# Editing a minibinder against dynein light chain

The target is dynein light chain from Psyllidae.

Target sequence: MGPKKGKGGAPPPPPEENYLKAENKVALIKETTMEKDMQETAVNAAKEGLEKYNIEREVAGHVKQHFDNTYGPYWQCTVGRNFGSYVSYDDFYTYFYLGKVAILLYKNGTNG

Starting binder: MRVVRLTLDAPLAEGATVRVLAIDPDRRELDQTATIKNNSFDVTLLDDGDGTRVLARFEDKRLLVVQI

This is the structural model for those sequences.
């Protein structure tokens, strides 16, 4: 006597996989003002954030914090599948994808 | 192709150029420029444009990200 009870009908689909955790995180750089080194740092920081966190805001915080620590303060980051954004930037921004995850990272907060 | 008009709330310089990258859901891209008129600019999209993401870069260092 199995403990289950065959509920009629098809089993529910598995919980929708969090797109932040999907495999195959191919990096696609769509627009950037960063030189190669800085752009690579952004991609690597975003990959690390995606490995560590399950929520877009936390991934964005990880990337921002890494950039604040590495390049000085006032970086801003948005992470999502679909988002609207309207921002000013100083010298640097990058808009890139890791798989289906879109990342906008830019500096704005201080003028010299 | 389909053309949509994007209107911004913030004042824009009449006649200024905006660089626009339209990215459809299949990751095809259409890189273009548009001219601001009446706080608006036209964006050309591939096919019917549904689900297209638009990145607009303005001359005064502002960025707009929006999905159609």
């Amino acid at each position: 006597m199995g403990p289950k009870k065959g509920k009629g009908g098809a089993p529910p689909p598995p919980p929708e996989e969090n797109y932040l955790k999907a495999e195959n995180k191919v990096a696609l750089i769509k627009e950037t003002t960063m030189e190669k080194d800085m752009q690579e740092t952004a991609v690597n920081a975003a990959k690390e954030g995606l490995e560590k966190y399950n929520i877009e805001r936390e991934v964005a915080g990880h990337v921002k914090q890494h950039f604040d620590n590495t390049y000085g303060p006032y970086w801003q980051c948005t992470v999502g599948r679909n988002f609207g954004s309207y921002v000013s930037y100083d010298d640097f921004y990058t808009y890139f994808y890791l798989g289906k995850v879109a990342i906008l990272l830019y500096k704005n907060g201080t003028n010299g | 192709m389909r053309v949509v008009r994007l209107t911004l709330d913030a004042p824009l310089a009449e006649g200024a150029t905006v660089r626009v990258l339209a990215i459809d859901p299949d990751r095809r891209e259409l890189d273009q420029t548009a001219t601001i008129k009446n706080n608006s600019f036209d964006v050309t999209l591939l096919d019917d444009g549904d689900g297209t993401r638009v990145l607009a870069r303005f001359e005064d260092k502002r960025l707009l990200v929006v999905q159609i």

All structures and binding effects described here are computed predictions, and none has been measured in an experiment.

## Round 1: I23->R/R53->L/R57->F

Predicted binding is weaker with I23->R/R53->L/R57->F, so the starting binder remains the reference. In it, I23 touches target K30, R53 hydrogen-bonds to target Y97 and the R81 backbone, and R57 lies against target Y93. The variant cannot be placed reliably, and no single edit can be blamed.

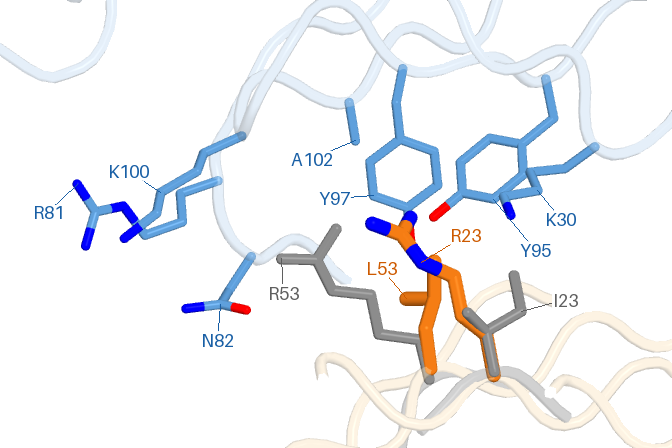
R53->L and I23->R overlaid on the earlier pose near target K30, R81 and Y97, with old side chains gray, new ones orange and target residues blue. Dashes in these pictures mark polar contacts in a single prediction; the description keeps to bonds found in a majority of the models.

## Round 2: L12->F/L21->R/L63->F

L12->F/L21->R/L63->F is expected to reduce affinity and is dropped. In the reference, L12 grazes target Y86, L21 meets target K30, and L63 nestles against target V87, Y89 and Y93. Charge repulsion at K30 or crowding around position 63 could contribute, but the variant's pose is too uncertain to tell.

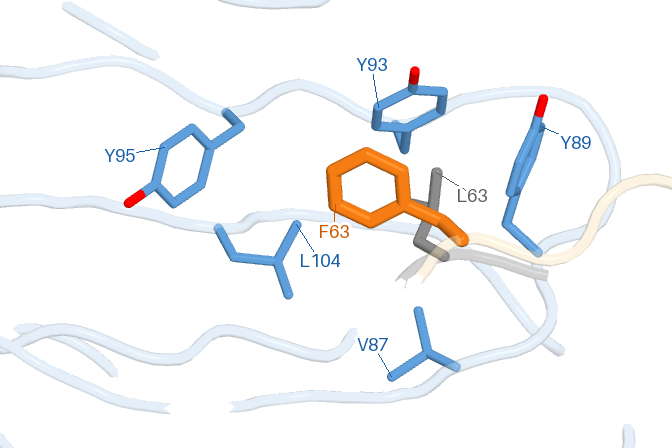
L63->F beside target V87, Y89 and Y93.

## Round 3: I23->L

With I23->L, the binder is predicted to bind more tightly and becomes the reference. Isoleucine at this loop position reaches only target K30, while leucine also reaches target Y95 and Y97. Moving the branch point outward probably lets the side chain cover these rings, outweighing a lost contact between binder L8 and target Y86.

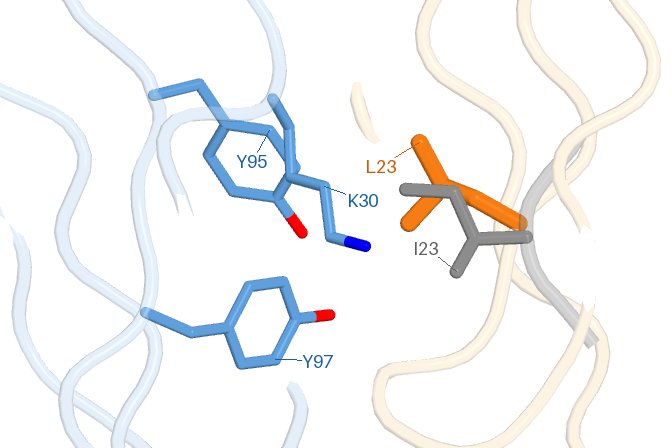
I23->L with target K30, Y95 and Y97.

## Round 4: L63->M

L63->M brings a large predicted loss and is set aside. L63, on binder strand 6, pairs its backbone with target V87 and fits against target V87, Y89 and Y93. No dependable pose emerges with methionine, whose flexible, unbranched chain may anchor the strand less well.

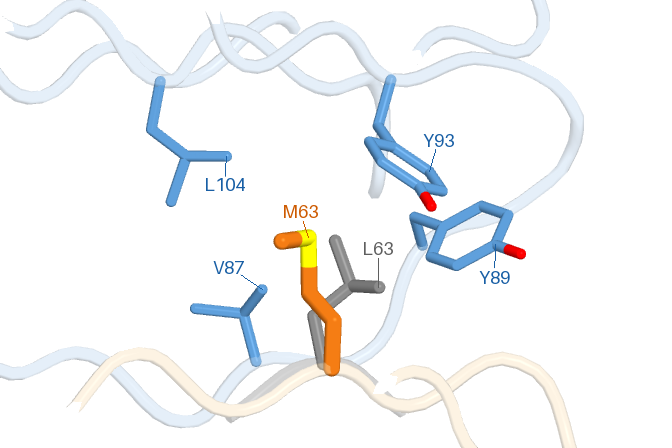
L63->M next to target V87, Y89, Y93 and L104.

## Round 5: V65->T

V65->T leaves predicted affinity about the same, and the reference keeps valine. Both residues pair with the backbone of target S85. Threonine trades nonpolar contact with target F83 for extra hydrogen bonds to F83 and S85, which may only repay the cost of taking its hydroxyl out of water.

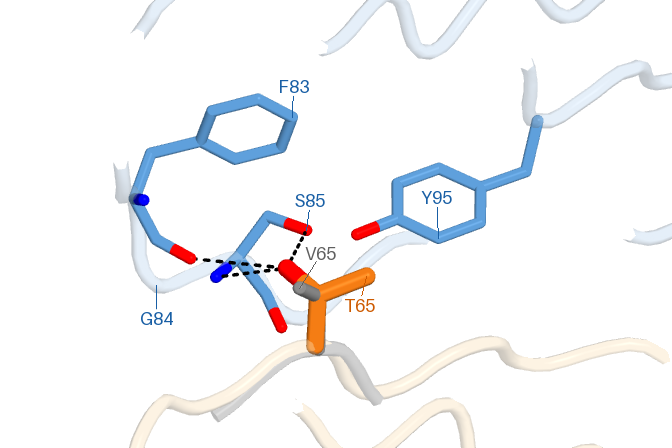
V65->T alongside target F83, G84 and S85.

## Round 6: R57->I

R57->I is expected to enhance affinity greatly and is carried forward. On binder strand 5, arginine forms a salt bridge with target E31 and touches target Y93; isoleucine simply rests against E31. Binder L23 also gains a backbone hydrogen bond to target Y97, while a few other contacts come and go. Exposed salt bridges are often worth little, and a compact, strand-favoring residue may seat the binder better.

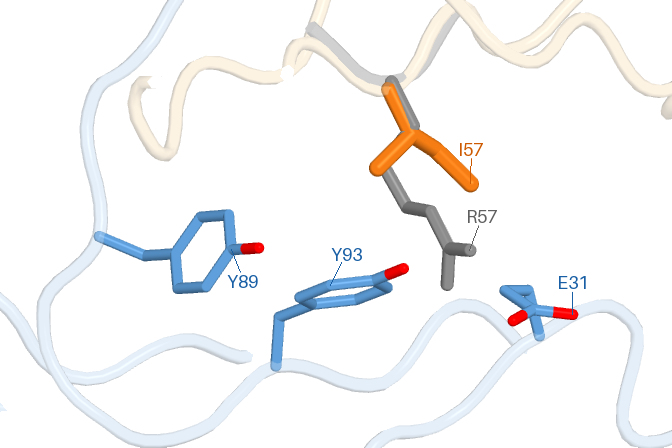
R57->I near target E31, Y89 and Y93.

## Round 7: L63->M

On the new reference, L63->M makes predicted binding much weaker and is not kept. Methionine preserves leucine's contacts with target V87, Y89 and Y93 and adds target L104. These contacts do not explain the loss, though immobilizing a more flexible side chain may be costly.

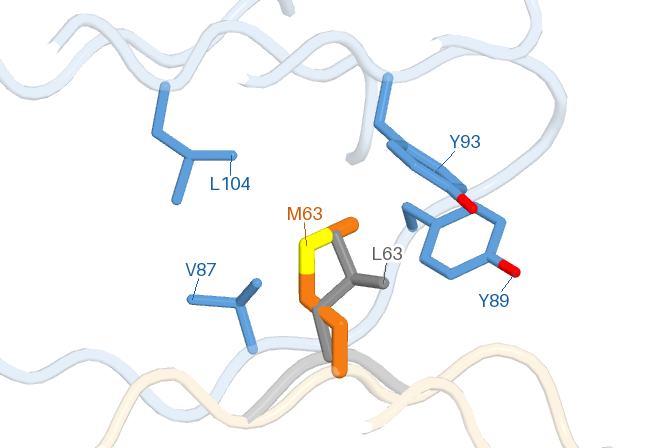
L63->M among target V87, Y89, Y93 and L104.

## Round 8: E59->P/L63->M/V65->T

A large predicted loss follows E59->P/L63->M/V65->T, leaving the reference unchanged. Neither residue at loop position 59 engages the target consistently. Binder M63 again reaches target L104, and T65 adds hydrogen bonds to target F83 and S85. Methionine is the likeliest cause, given its showing alone, but proline's effect is not isolated.

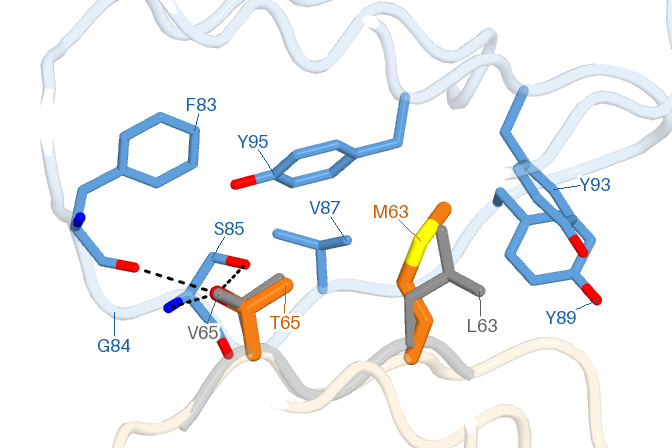
L63->M and V65->T along target F83, S85, V87 and Y89.

## Round 9: L64->V

The L64->V variant is predicted to bind far more weakly and is discarded. Both side chains on strand 6 touch target Y86, but the shorter valine may cover its ring less well. Elsewhere, binder R53 loses its hydrogen bond to the target R81 backbone and L55 leaves target E31, although D26 gains a salt bridge with target K100.

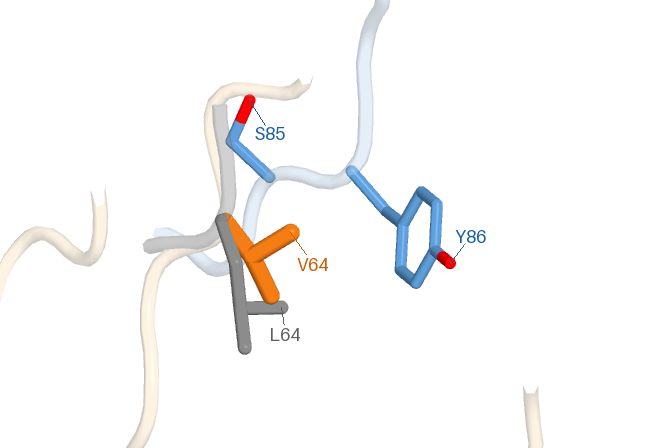
L64->V beside target S85 and Y86.

## Round 10: L21->F/R53->K/V65->T

L21->F/R53->K/V65->T gives a large predicted gain and becomes the reference. On strand 2, L21 touches only target E31, whereas phenylalanine spans target K30, E31 and Y95. Binder K53 retains only arginine's hydrogen bond to target N82, and T65 adds one to the target S85 backbone.

The binder resettles, with A22 making backbone hydrogen bonds to target Y95 and Y97 and L23 moving to target N82. The broad ring plausibly supports this arrangement, but this round cannot divide the credit.

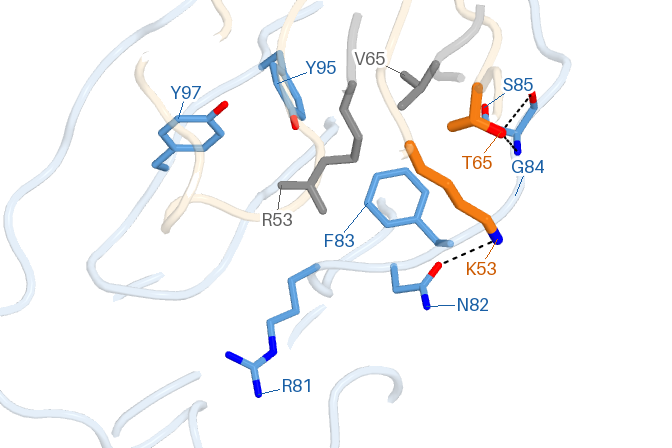
V65->T and R53->K near target N82, F83, G84 and S85.

## Round 11: L23->F

L23->F is expected to reduce affinity sharply, so leucine stays. L23 now lies against target N82 and F83, while phenylalanine sits by target K30, Y95 and Y97 in an altered pose. Binder F21 loses K30 and Y95, and A22 loses its bond to Y95, suggesting that the two rings compete for one surface.

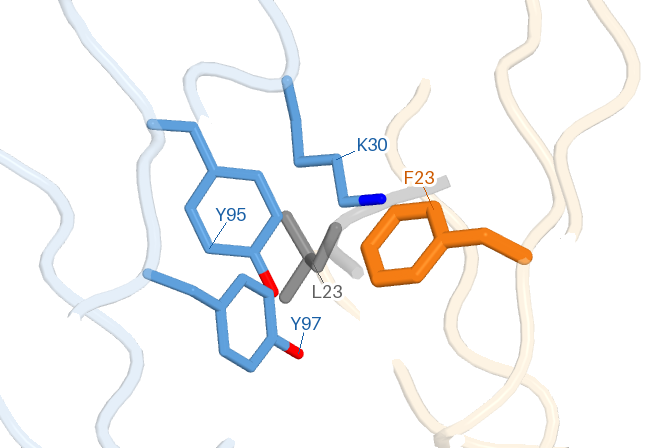
L23->F with target K30, Y95 and Y97, the old binder overlaid on the new pose.

## Round 12: F21->L

Predicted binding is much weaker after the reversal F21->L, which is not adopted. Leucine keeps target E31 but gives up target K30 and Y95. The binder moves, and its A22 loses both backbone hydrogen bonds. This single edit indicates that the ring is important to the reference's arrangement.

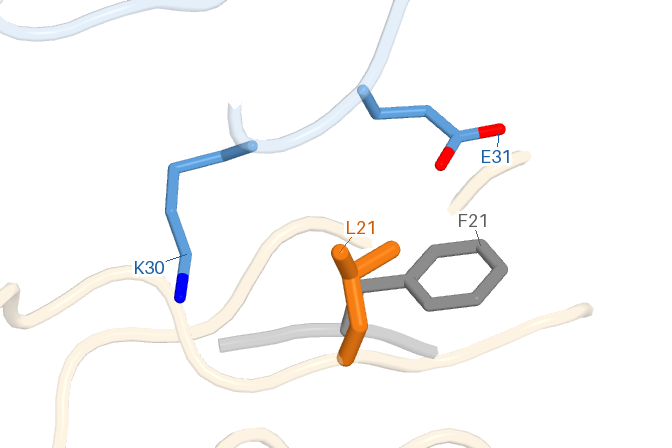
F21->L by target K30 and E31, the old binder overlaid on the new pose.

## Round 13: D31->W

D31->W produces a large predicted loss, and aspartate is retained. Binder D31, on strand 3, forms a salt bridge with target K30; tryptophan finds no lasting partner. As the binder repositions, its F21 loses target K30 and Y95. The aspartate may hold the lysine where that ring can lean on it.

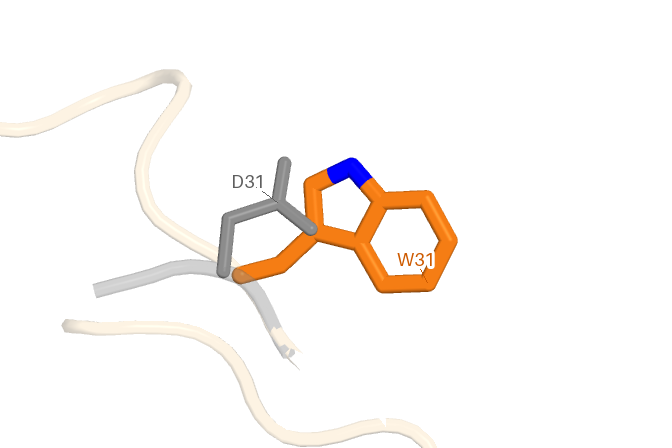
D31->W, the old binder overlaid on the new pose, with no target residue near enough to draw.

## Round 14: P25->F/K53->L/L63->W

With P25->F/K53->L/L63->W, predicted affinity falls steeply and the reference stands. Binder P25 normally tucks against target Y97, K100, V101 and A102, K53 bonds to target N82, and L63's contacts now include target L104 and Y106. Two bulky substitutions and a lost hydrogen bond could each matter, but the variant has no trustworthy pose to inspect.

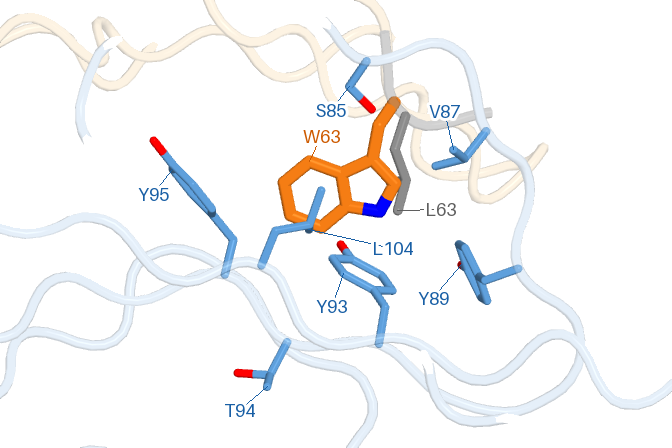
L63->W overlaid on the earlier pose near target V87, Y89, Y93 and L104.

## Round 15: F21->E

The F21->E binder is predicted to bind much more weakly and is rejected. Its placement is uncertain. Although glutamate could in principle pair with target K30, it removes the ring that covers target Y95 and probably brings negative charge close to target E31.

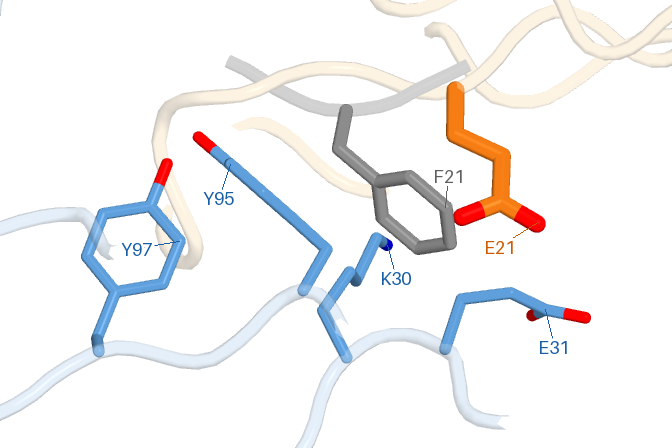
F21->E near target K30, E31, Y95 and Y97.

## Round 16: P25->F

Alone, P25->F is expected to reduce affinity substantially, so proline stays. Phenylalanine keeps target Y97 and reaches target L28, but abandons target K100, V101 and A102. In the rearranged complex, binder R19 loses its salt bridge with target E31, and F21 loses target K30 and Y95. Proline's small, rigid ring seems better suited to this loop.

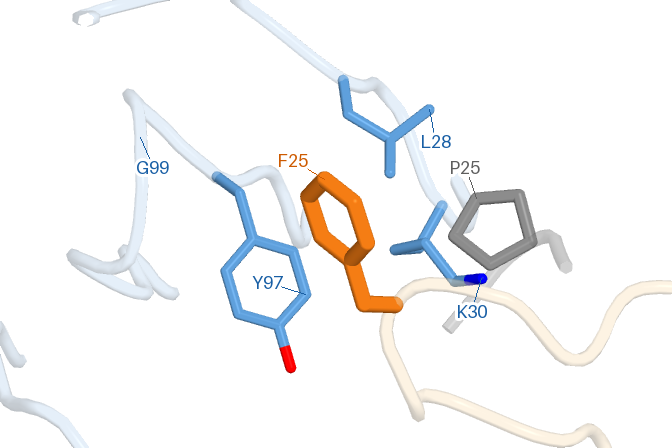
P25->F with target L28, K30 and Y97, the old binder overlaid on the new pose.

## Round 17: R28->P/D31->A/K53->L

R28->P/D31->A/K53->L yields a large predicted loss and goes no further. Binder position 28 loses target Y97, position 31 loses its salt bridge with target K30, and position 53 swaps a hydrogen bond to target N82 for contact with target Y95. The binder shifts and its F21 again loses K30 and Y95, consistent with a supporting role for D31, though the edits are not separable.

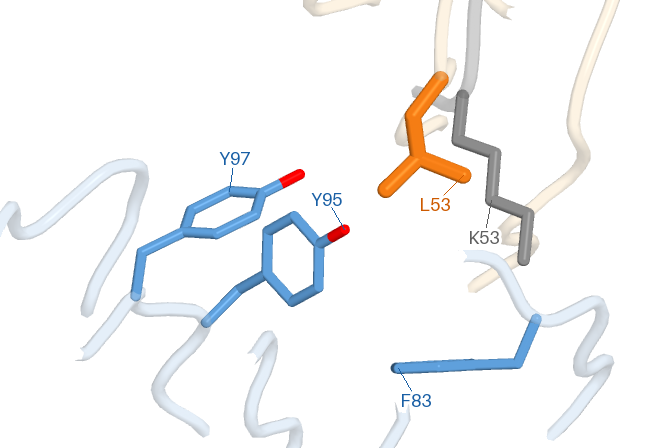
K53->L near target F83, Y95 and Y97, the old binder overlaid on the new pose.

## Round 18: R19->M/L23->V/R28->M

Predicted binding is far weaker for R19->M/L23->V/R28->M, and the reference is unchanged. The edits remove the charge that pairs with target E31, shorten the side chain touching target N82 and F83, and replace the arginine lying on target Y97. Without a reliable pose, their individual effects remain unknown.

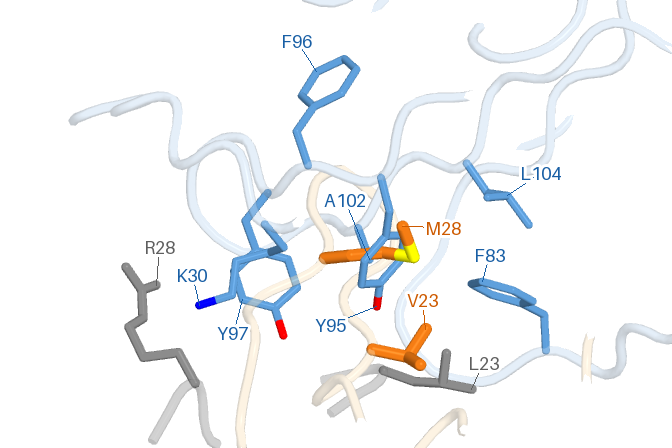
R28->M and L23->V overlaid on the earlier pose near target F83, Y95 and Y97.

## Round 19: R62->Y

R62->Y causes a large predicted loss and is not retained. On strand 6, arginine both lies against target Y86 and hydrogen-bonds to it, whereas tyrosine touches target S88 instead. Binder K61 also loses its bond to the target D90 backbone. The stiffer side chain apparently cannot reproduce arginine's hold on Y86.

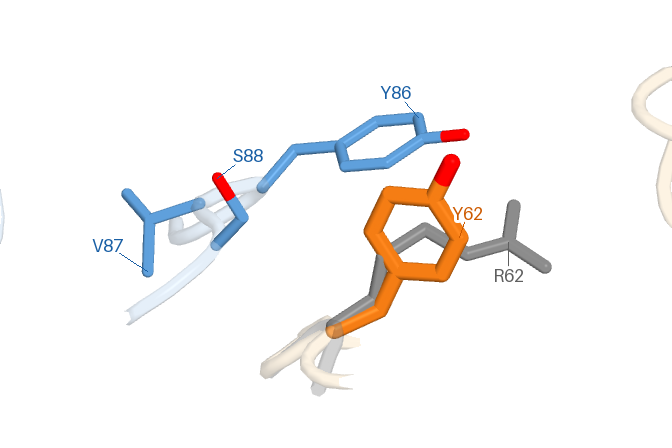
R62->Y beside target Y86, V87 and S88.

## The final design

The best design comes from round 10. It carries L21->F/I23->L/R53->K/R57->I/V65->T, has a confidently modelled interface, and is predicted to bind far more tightly than the starting binder.

Final binder: MRVVRLTLDAPLAEGATVRVFALDPDRRELDQTATIKNNSFDVTLLDDGDGTKVLAIFEDKRLLTVQI

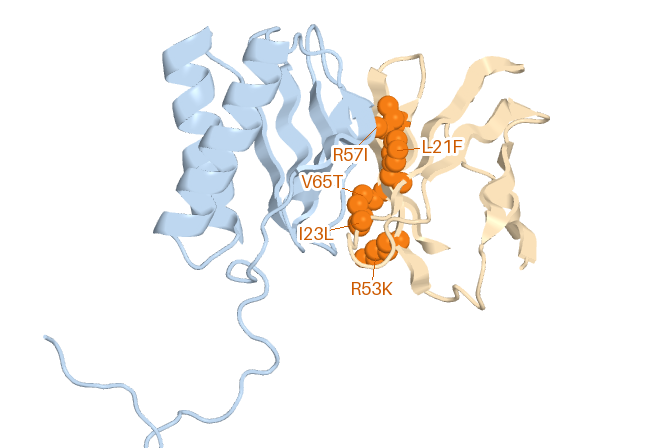
The final complex, with the target pale blue, the binder pale orange and side chains changed from the start as orange spheres.

## What this target wants

The predictions favor a binder strand whose backbone pairs with target S85, V87 and Y89 through binder positions 65, 63 and 61. Position 63 prefers leucine against the hydrophobic patch around target V87 and Y93, while R62 and L64 together hold target Y86. Position 65 tolerates valine or threonine, and nearby position 57 favors isoleucine over arginine.

Around target K30, E31, Y95 and Y97, the predictions favor an aromatic ring at binder position 21, leucine at 23 and compact proline at 25. Binder R19 and D31 supply charges complementary to target E31 and K30, and K53 offers a hydrogen bond to target N82.

The predictions argue against methionine at binder position 63, valine at 64, tyrosine at 62, phenylalanine at 23 or 25, tryptophan at 31, and leucine or glutamate in place of F21. Extra bulk or an added contact is a poor guide when it disturbs how the rest of the binder sits.